The target is a MliC family protein from unclassified Devosia.

Target sequence: MSPNRYHAVAVSLFLTLSTPGAHALSATITLNLGIEGTGTAEQRAVQYACDKGEPFEVTYVNAAPNYLALLPIDGKQLLMREVISASGAKYVADVWVWWTKGSDAQLYDLRDGPDAAPIDACYEVTDAP

Starting minibinder: SFSELEFALSALQKGDKLIVKVSDNSIEVIFPFAGGMSITVELTFDNKDDLEKAKAEILSVKKEKGVDLDMTENSQ

Here is the predicted structure of the unmutated complex.
């Protein structure tokens, strides 16, 4: 049953109904690219290795005038939108900021305050097998 | 919470428009972008309590993110 000798099934039992999407019978998501732009979008997947966290993939979607990044944070995919920045490309969703400059990127949590250091620094992996 | 809804809502910024259509057992959330692009999330429910919780969560986004929320309800 459990990987340890004792299990507190009543204490640590995770209710399966608390998983993401468990409260709806079904959920679907659709990205509609618009009439004038009909299916025209450039998509680029970039692998990152990070100082602290595990490696992950970011998908960038360039469908002018919209510039998006799909980023996995805490086991969830987030849809991030580029905002105006002085340098590089700055993507924002909720409290998260993903700020790219060339092949480097930094992840910020805005709850840490405006002067806080990034929570991770990541680097594009250019040598994919 | 609802992962598909959270995904779409995570991209919202102040002043964005959010169109919400509520039916007896479903909610359709439409997030229009510039250039005619949009994201649509369709949720279906087997009970009213979960639908009302989802509706309340969506309504709270108006306050939290300062979005322009247009909600219509259609009963059958």

All structures and binding outcomes here are computed predictions, not measurements.

## Variant 1

Binder A11 contacts target L79 and R81, and binder I39 rests against target L31 and L79. How does A11→W with I39→S compare with the starting design, the first reference?

Predicted affinity is far lower, and no reliable pose emerges. Tryptophan may crowd the interface, or serine may give up hydrophobic contact.

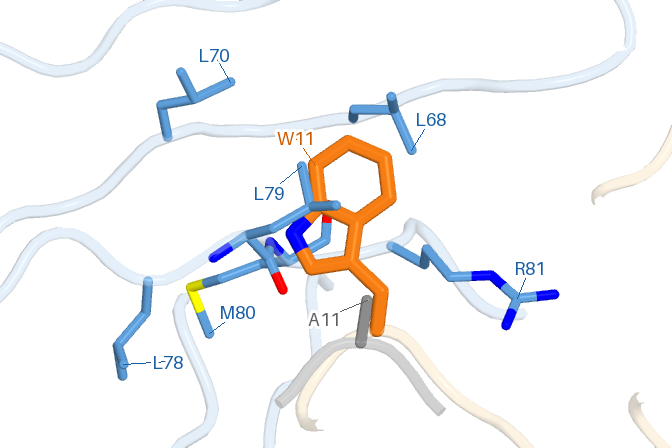
A11→W on the reference pose near target L79 and R81, with the old side chain gray, the new orange and target residues blue. These views use one predicted model apiece and draw its polar contacts as dashes; the discussion ignores those that don't recur across predictions.

## Variant 2

Binder E42 pairs its backbone with target T28, while binder A11 sits against target L79 and R81. What do A11→G and E42→I do?

The pair comes out far behind in the prediction, with its placement uncertain. Isoleucine can still pair through its backbone, and neither swap can be singled out.

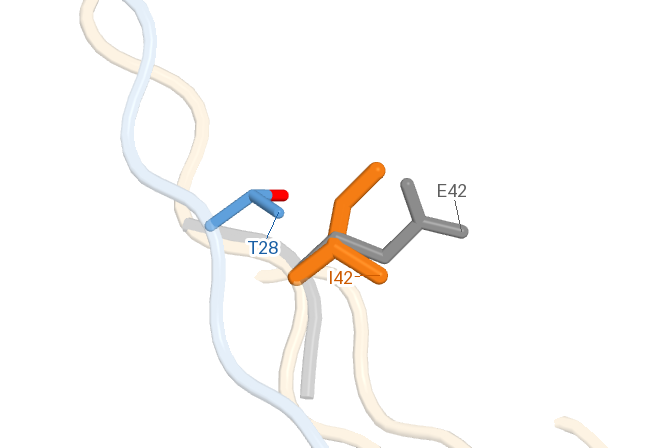
E42→I overlaid on the reference pose beside target T28.

## Variant 3

Binder F7, on the first helix, nestles among target I29, L70, Q77, L78 and L79. What follows from F7→E?

Predicted binding is greatly reduced, leaving no trustworthy pose. This mostly hydrophobic patch probably suits an aromatic ring much better than a carboxylate, which is costly to bury.

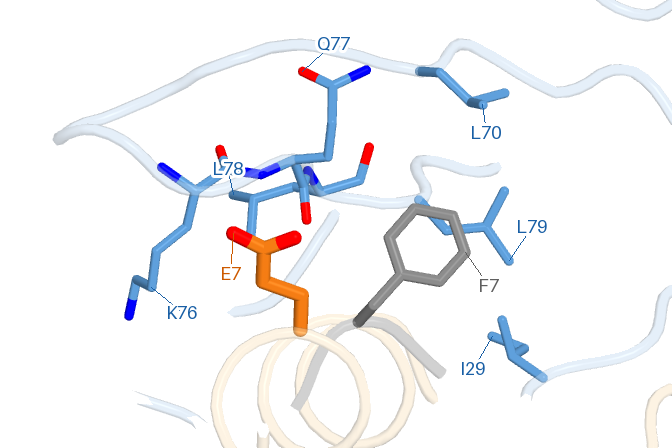
F7→E on the reference pose among target I29, L70 and L79.

## Variant 4

In a binder loop, F45 leans on target A24 and D46 grazes target L25. How do F45→P and D46→K fare?

They are inferior by the score, and the new contacts are uncertain. Losing the ring, stiffening the loop or reversing the charge could each contribute.

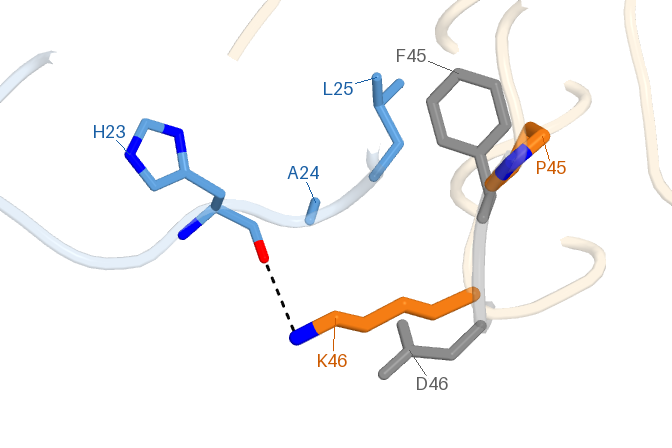
F45→P and D46→K near target H23, A24 and L25.

## Variant 5

Binder Q13 touches target R81, and binder S38 hydrogen-bonds to target N32 through backbone and side chain. What about Q13→W with S38→H?

Predicted affinity is lower, without a dependable pose. Either larger side chain may fit its polar surroundings poorly.

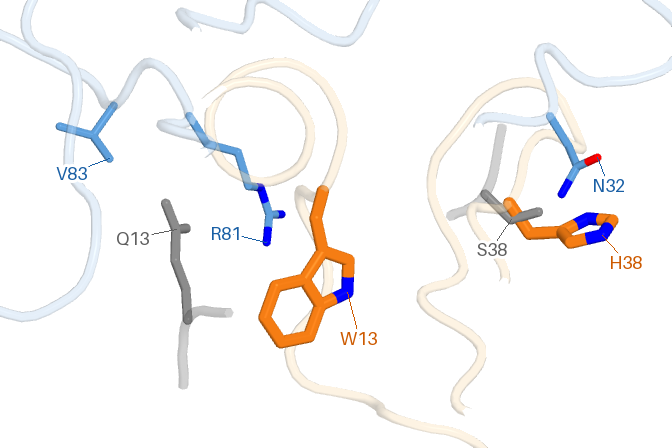
S38→H and Q13→W on the reference pose near target N32 and R81.

## Variant 6

Binder G36 lies in a loop that brushes target N32, L33 and G34. What does G36→V do?

It comes out behind in the prediction and cannot be placed reliably. Such light contacts explain little, but the loop may need glycine's backbone freedom.

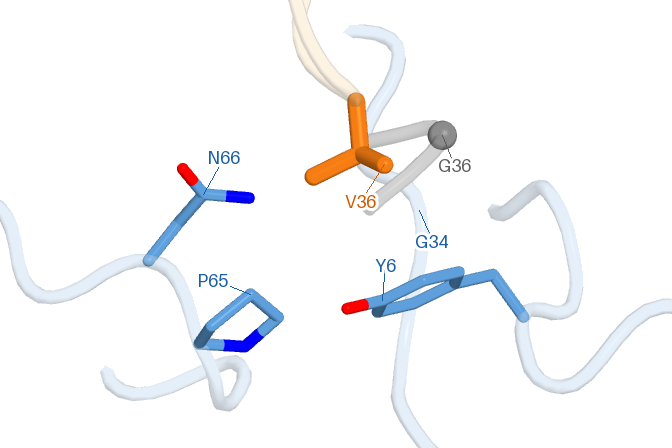
G36→V near target G34, P65 and N66.

## Variant 7

Binder F33, on the second strand, lies against target N66 and R81. How does F33→L compare?

Predicted binding is improved, and this becomes the reference. Leucine keeps target N66 but releases R81. Binder M37 gains target A63, binder M37 and I39 lose target L31, and binder A11 stops packing against target R81. The smaller hydrophobic side chain may let the interface settle differently.

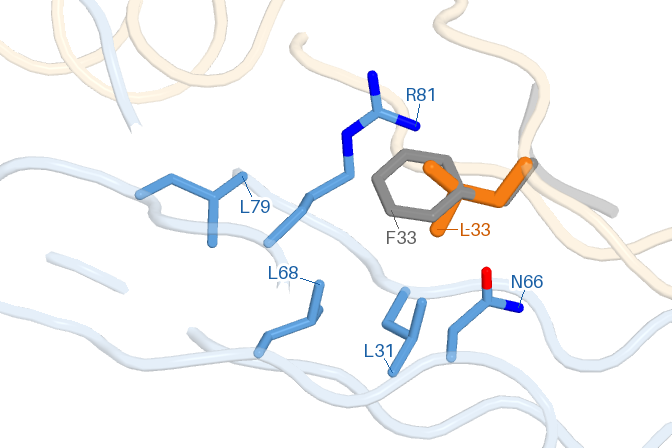
F33→L beside target N66 and R81.

## Variant 8

Binder L33 now touches target N66, while binder S38 hydrogen-bonds to target N32. What comes of L33→V with S38→D?

Predicted affinity is lower. Valine contacts target N66 and R81, and aspartate retains only the backbone pairing with N32. The lost side-chain bond may matter, as may valine's shape.

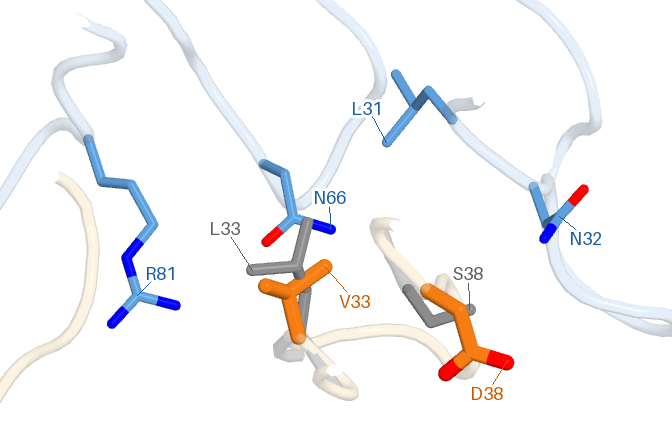
S38→D and L33→V with target N32, N66 and R81.

## Variant 9

In this reference, binder loop residue Q13 only skims target R81, V83 and V92. What is the effect of Q13→L?

The variant falls far behind in the prediction, with no convincing pose. A polar residue may suit this spot, though the faint contacts do not explain so large a loss.

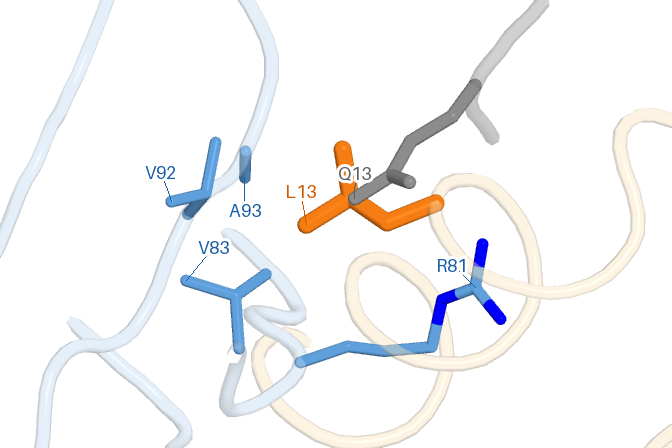
Q13→L on the reference pose near target R81, V83 and V92.

## Variant 10

Binder S10, on the first helix, hydrogen-bonds to the backbone of target L79. How does S10→I fare?

Predicted binding is sharply reduced. Isoleucine presses against target L78 but has no hydroxyl to bond with L79, which probably outweighs the packing it offers.

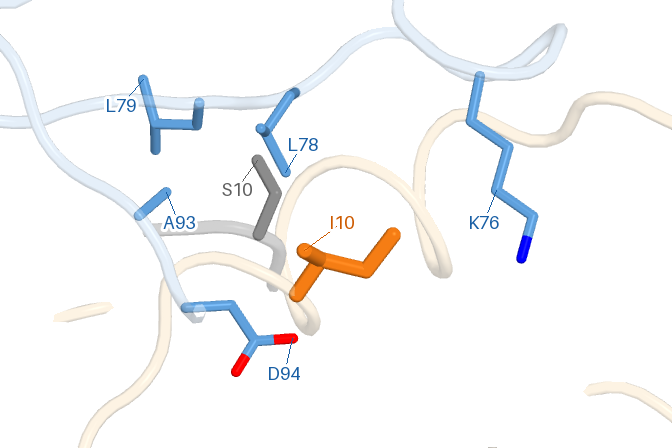
S10→I beside target L78, L79 and D94.

## Variant 11

Binder E4, early in the first helix, contacts target L15, A27 and I29. What happens with E4→P?

Predicted binding is essentially unchanged, so the reference stays. Proline still meets target A27 and I29, suggesting that the charge is dispensable. Helices often tolerate proline in their first turn.

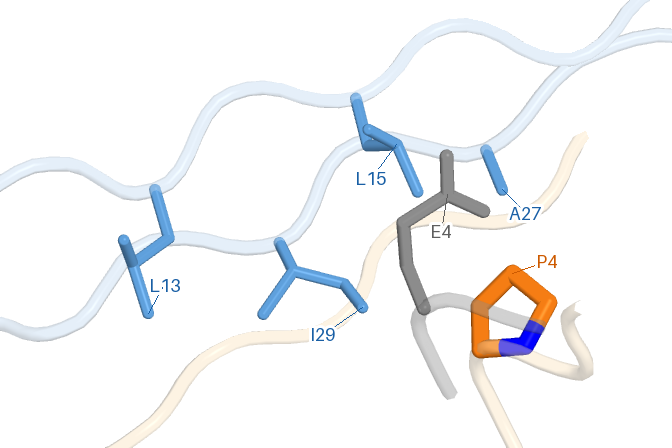
E4→P near target L15, A27 and I29.

## Variant 12

Binder L33 meets target N66, and binder V41, on the third strand, covers target I29. What do L33→R and V41→A yield?

Predicted affinity is much lower, and the pose is unresolved. Arginine might repel nearby target R81, or alanine might leave I29 poorly covered.

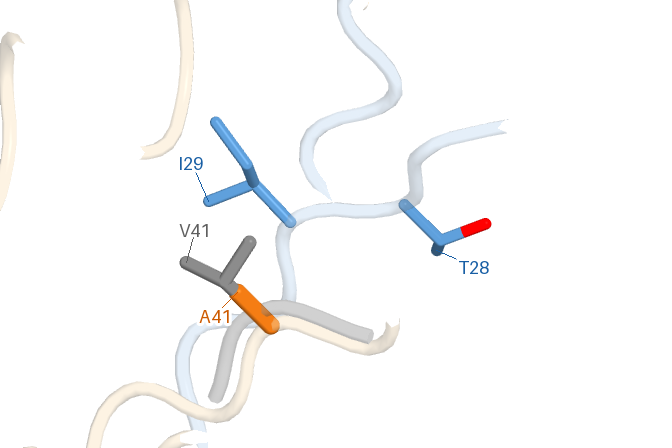
V41→A on the reference pose beside target T28 and I29.

## Variant 13

With binder L33 against target N66, how does L33→T alone compare?

It is far inferior by the score and has no reliable placement. Since leucine also beats phenylalanine, this position seems to favor a medium-sized hydrophobic side chain over a short polar one.

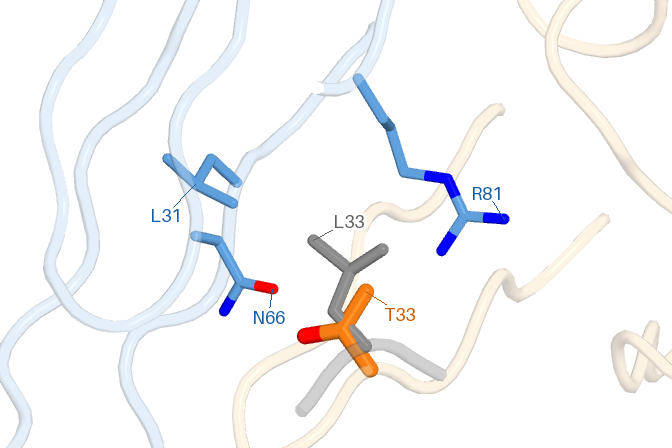
L33→T on the reference pose near target L31, N66 and R81.

## Variant 14

Binder A11 rests on target L79 and hydrogen-bonds through its backbone to L79 and R81. Binder F31 leans on that same arginine. What results from A11→G with F31→L?

The pair comes out ahead in the prediction, and both swaps join the reference. Glycine keeps the bond to target R81, leucine only brushes L79 and R81, and binder Q13 now settles against R81. Smaller side chains may give the arginine room. A11→G also appears in the losing second variant, so neither swap earns the credit alone.

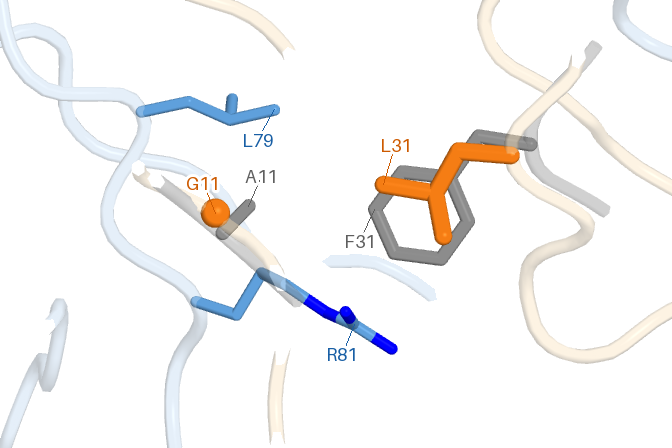
A11→G and F31→L beside target L79 and R81.

## Variant 15

Binder S3 grazes target L17, while binder S10 touches target L78 and bonds to the L79 backbone. What about S3→W with S10→D?

Predicted binding is strongly reduced. Tryptophan lies against target L17 and K76, and aspartate forms a salt bridge with K76. However, the L79 bond disappears and binder F7 loses target L78, which may outweigh those gains.

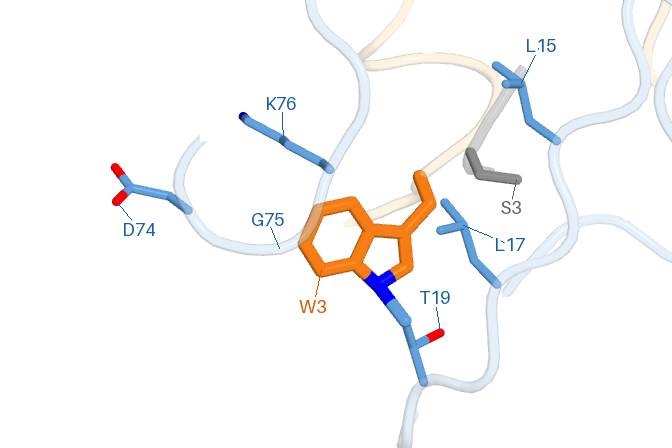
S3→W near target L17 and K76.

## Variant 16

Binder S10 offers its hydroxyl to the target L79 backbone, next to L78. What does S10→W do?

Predicted affinity is far lower. Tryptophan contacts target K76 and L78, and its backbone bonds to D94. Every replacement tried here loses the L79 bond, pointing to the small hydroxyl as the useful feature.

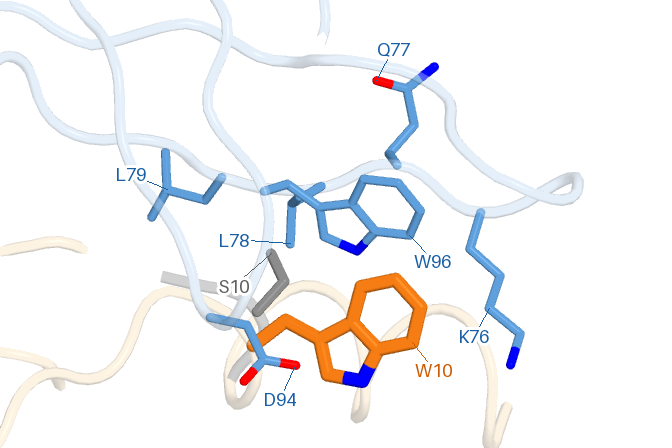
S10→W among target K76, L78, L79 and D94.

## Variant 17

Binder A8 lightly touches target L79, and binder K53, on the second helix, just reaches target A22. How do A8→L and K53→L fare?

Predicted affinity is higher, and both enter the reference. Binder L53 now sits against target A22, while binder L8 still only skims target L79. The new hydrophobic contact may help, as may better packing within the binder, but the swaps are not tested separately.

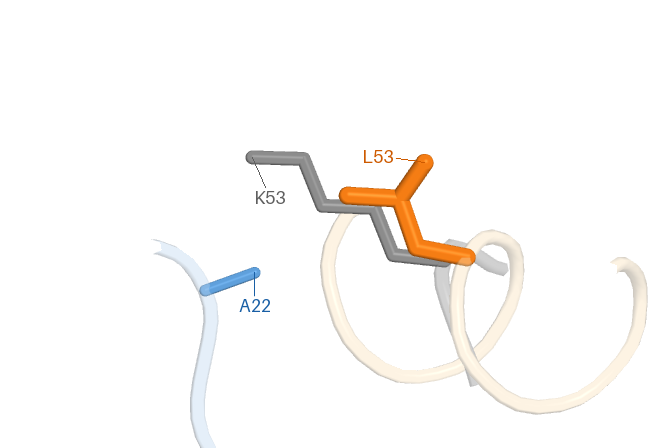
K53→L beside target A22.

## Variant 18

Binder M37, on the third strand, rests against target L33 and A63. What follows from M37→Q?

It comes out about level in the prediction and is not kept. Glutamine contacts target N32 and L33, and hydrogen-bonds to N66 and the backbones of L33, A63 and A64. These bonds may only repay the cost of removing the amide from water.

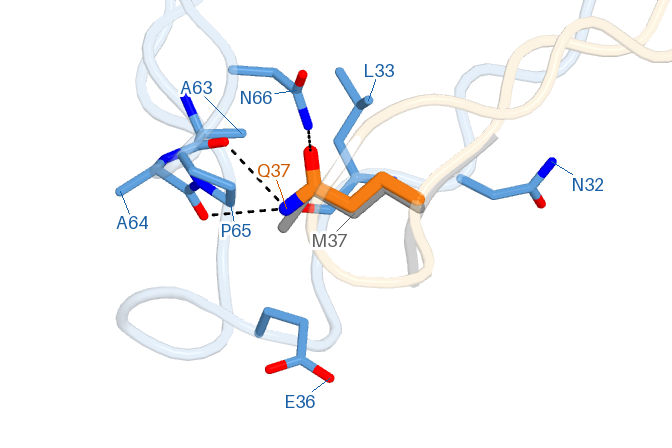
M37→Q among target L33, A63, A64 and N66.

## Variant 19

On the same strand, binder I39 lies against target L79. How does I39→Q compare?

Predicted binding is greatly reduced, with no dependable pose. As the earlier variant containing I39→S also suggests, this position probably needs a hydrophobic side chain.

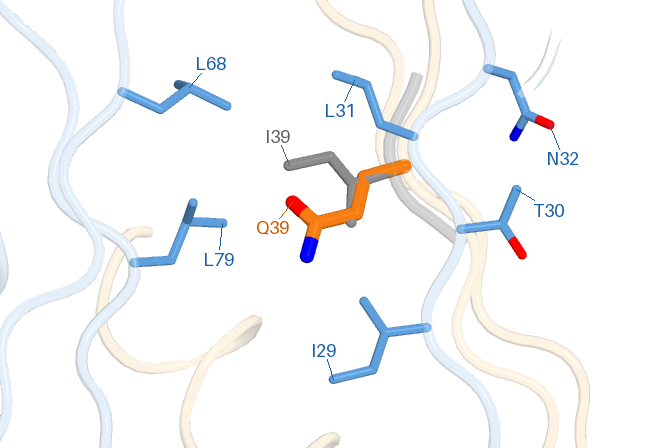
I39→Q on the reference pose near target L31, L68 and L79.

## What the predictions favor

The best design is variant 17, which carries A8→L, A11→G, F31→L, F33→L and K53→L. It comes out far ahead of the start in the prediction, with a confidently modelled interface.

Final sequence: SFSELEFLLSGLQKGDKLIVKVSDNSIEVILPLAGGMSITVELTFDNKDDLELAKAEILSVKKEKGVDLDMTENSQ

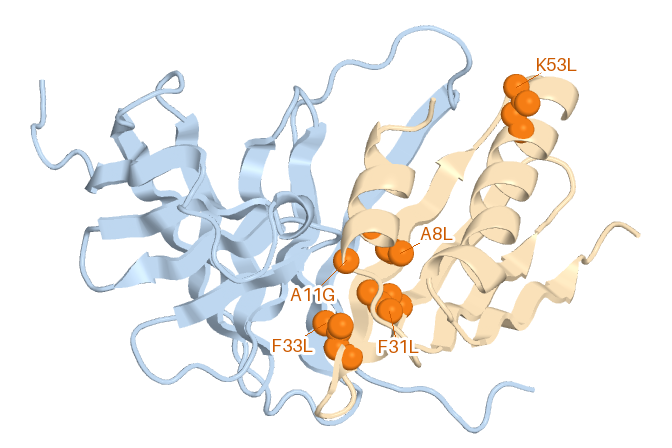
The final complex, with the target pale blue, the binder pale orange and side chains changed from the start as orange spheres.

The predictions favor a binder strand whose S38, T40, E42 and T44 pair with the target backbone between L25 and N32, while hydrophobic binder I39 and V41 cover target L79 and I29. On the binder's first helix, they favor aromatic F7 in the hydrophobic patch and small S10 bonding to the target L79 backbone. Binder E6, D16 and K65 add modelled salt bridges to target K76, R81 and D94, respectively, though no swap tests them.

Leucine does best of the residues tried at binder position 33, and G11 with L31 and L8 with L53 are favored as pairs. Binder positions 4 and 37 tolerate proline and glutamine, respectively. The predictions argue against polar or charged replacements at binder positions 7, 33 and 39, and against hydrophobic replacements for S10, Q13 or G36. Extra contacts alone do not ensure higher predicted affinity.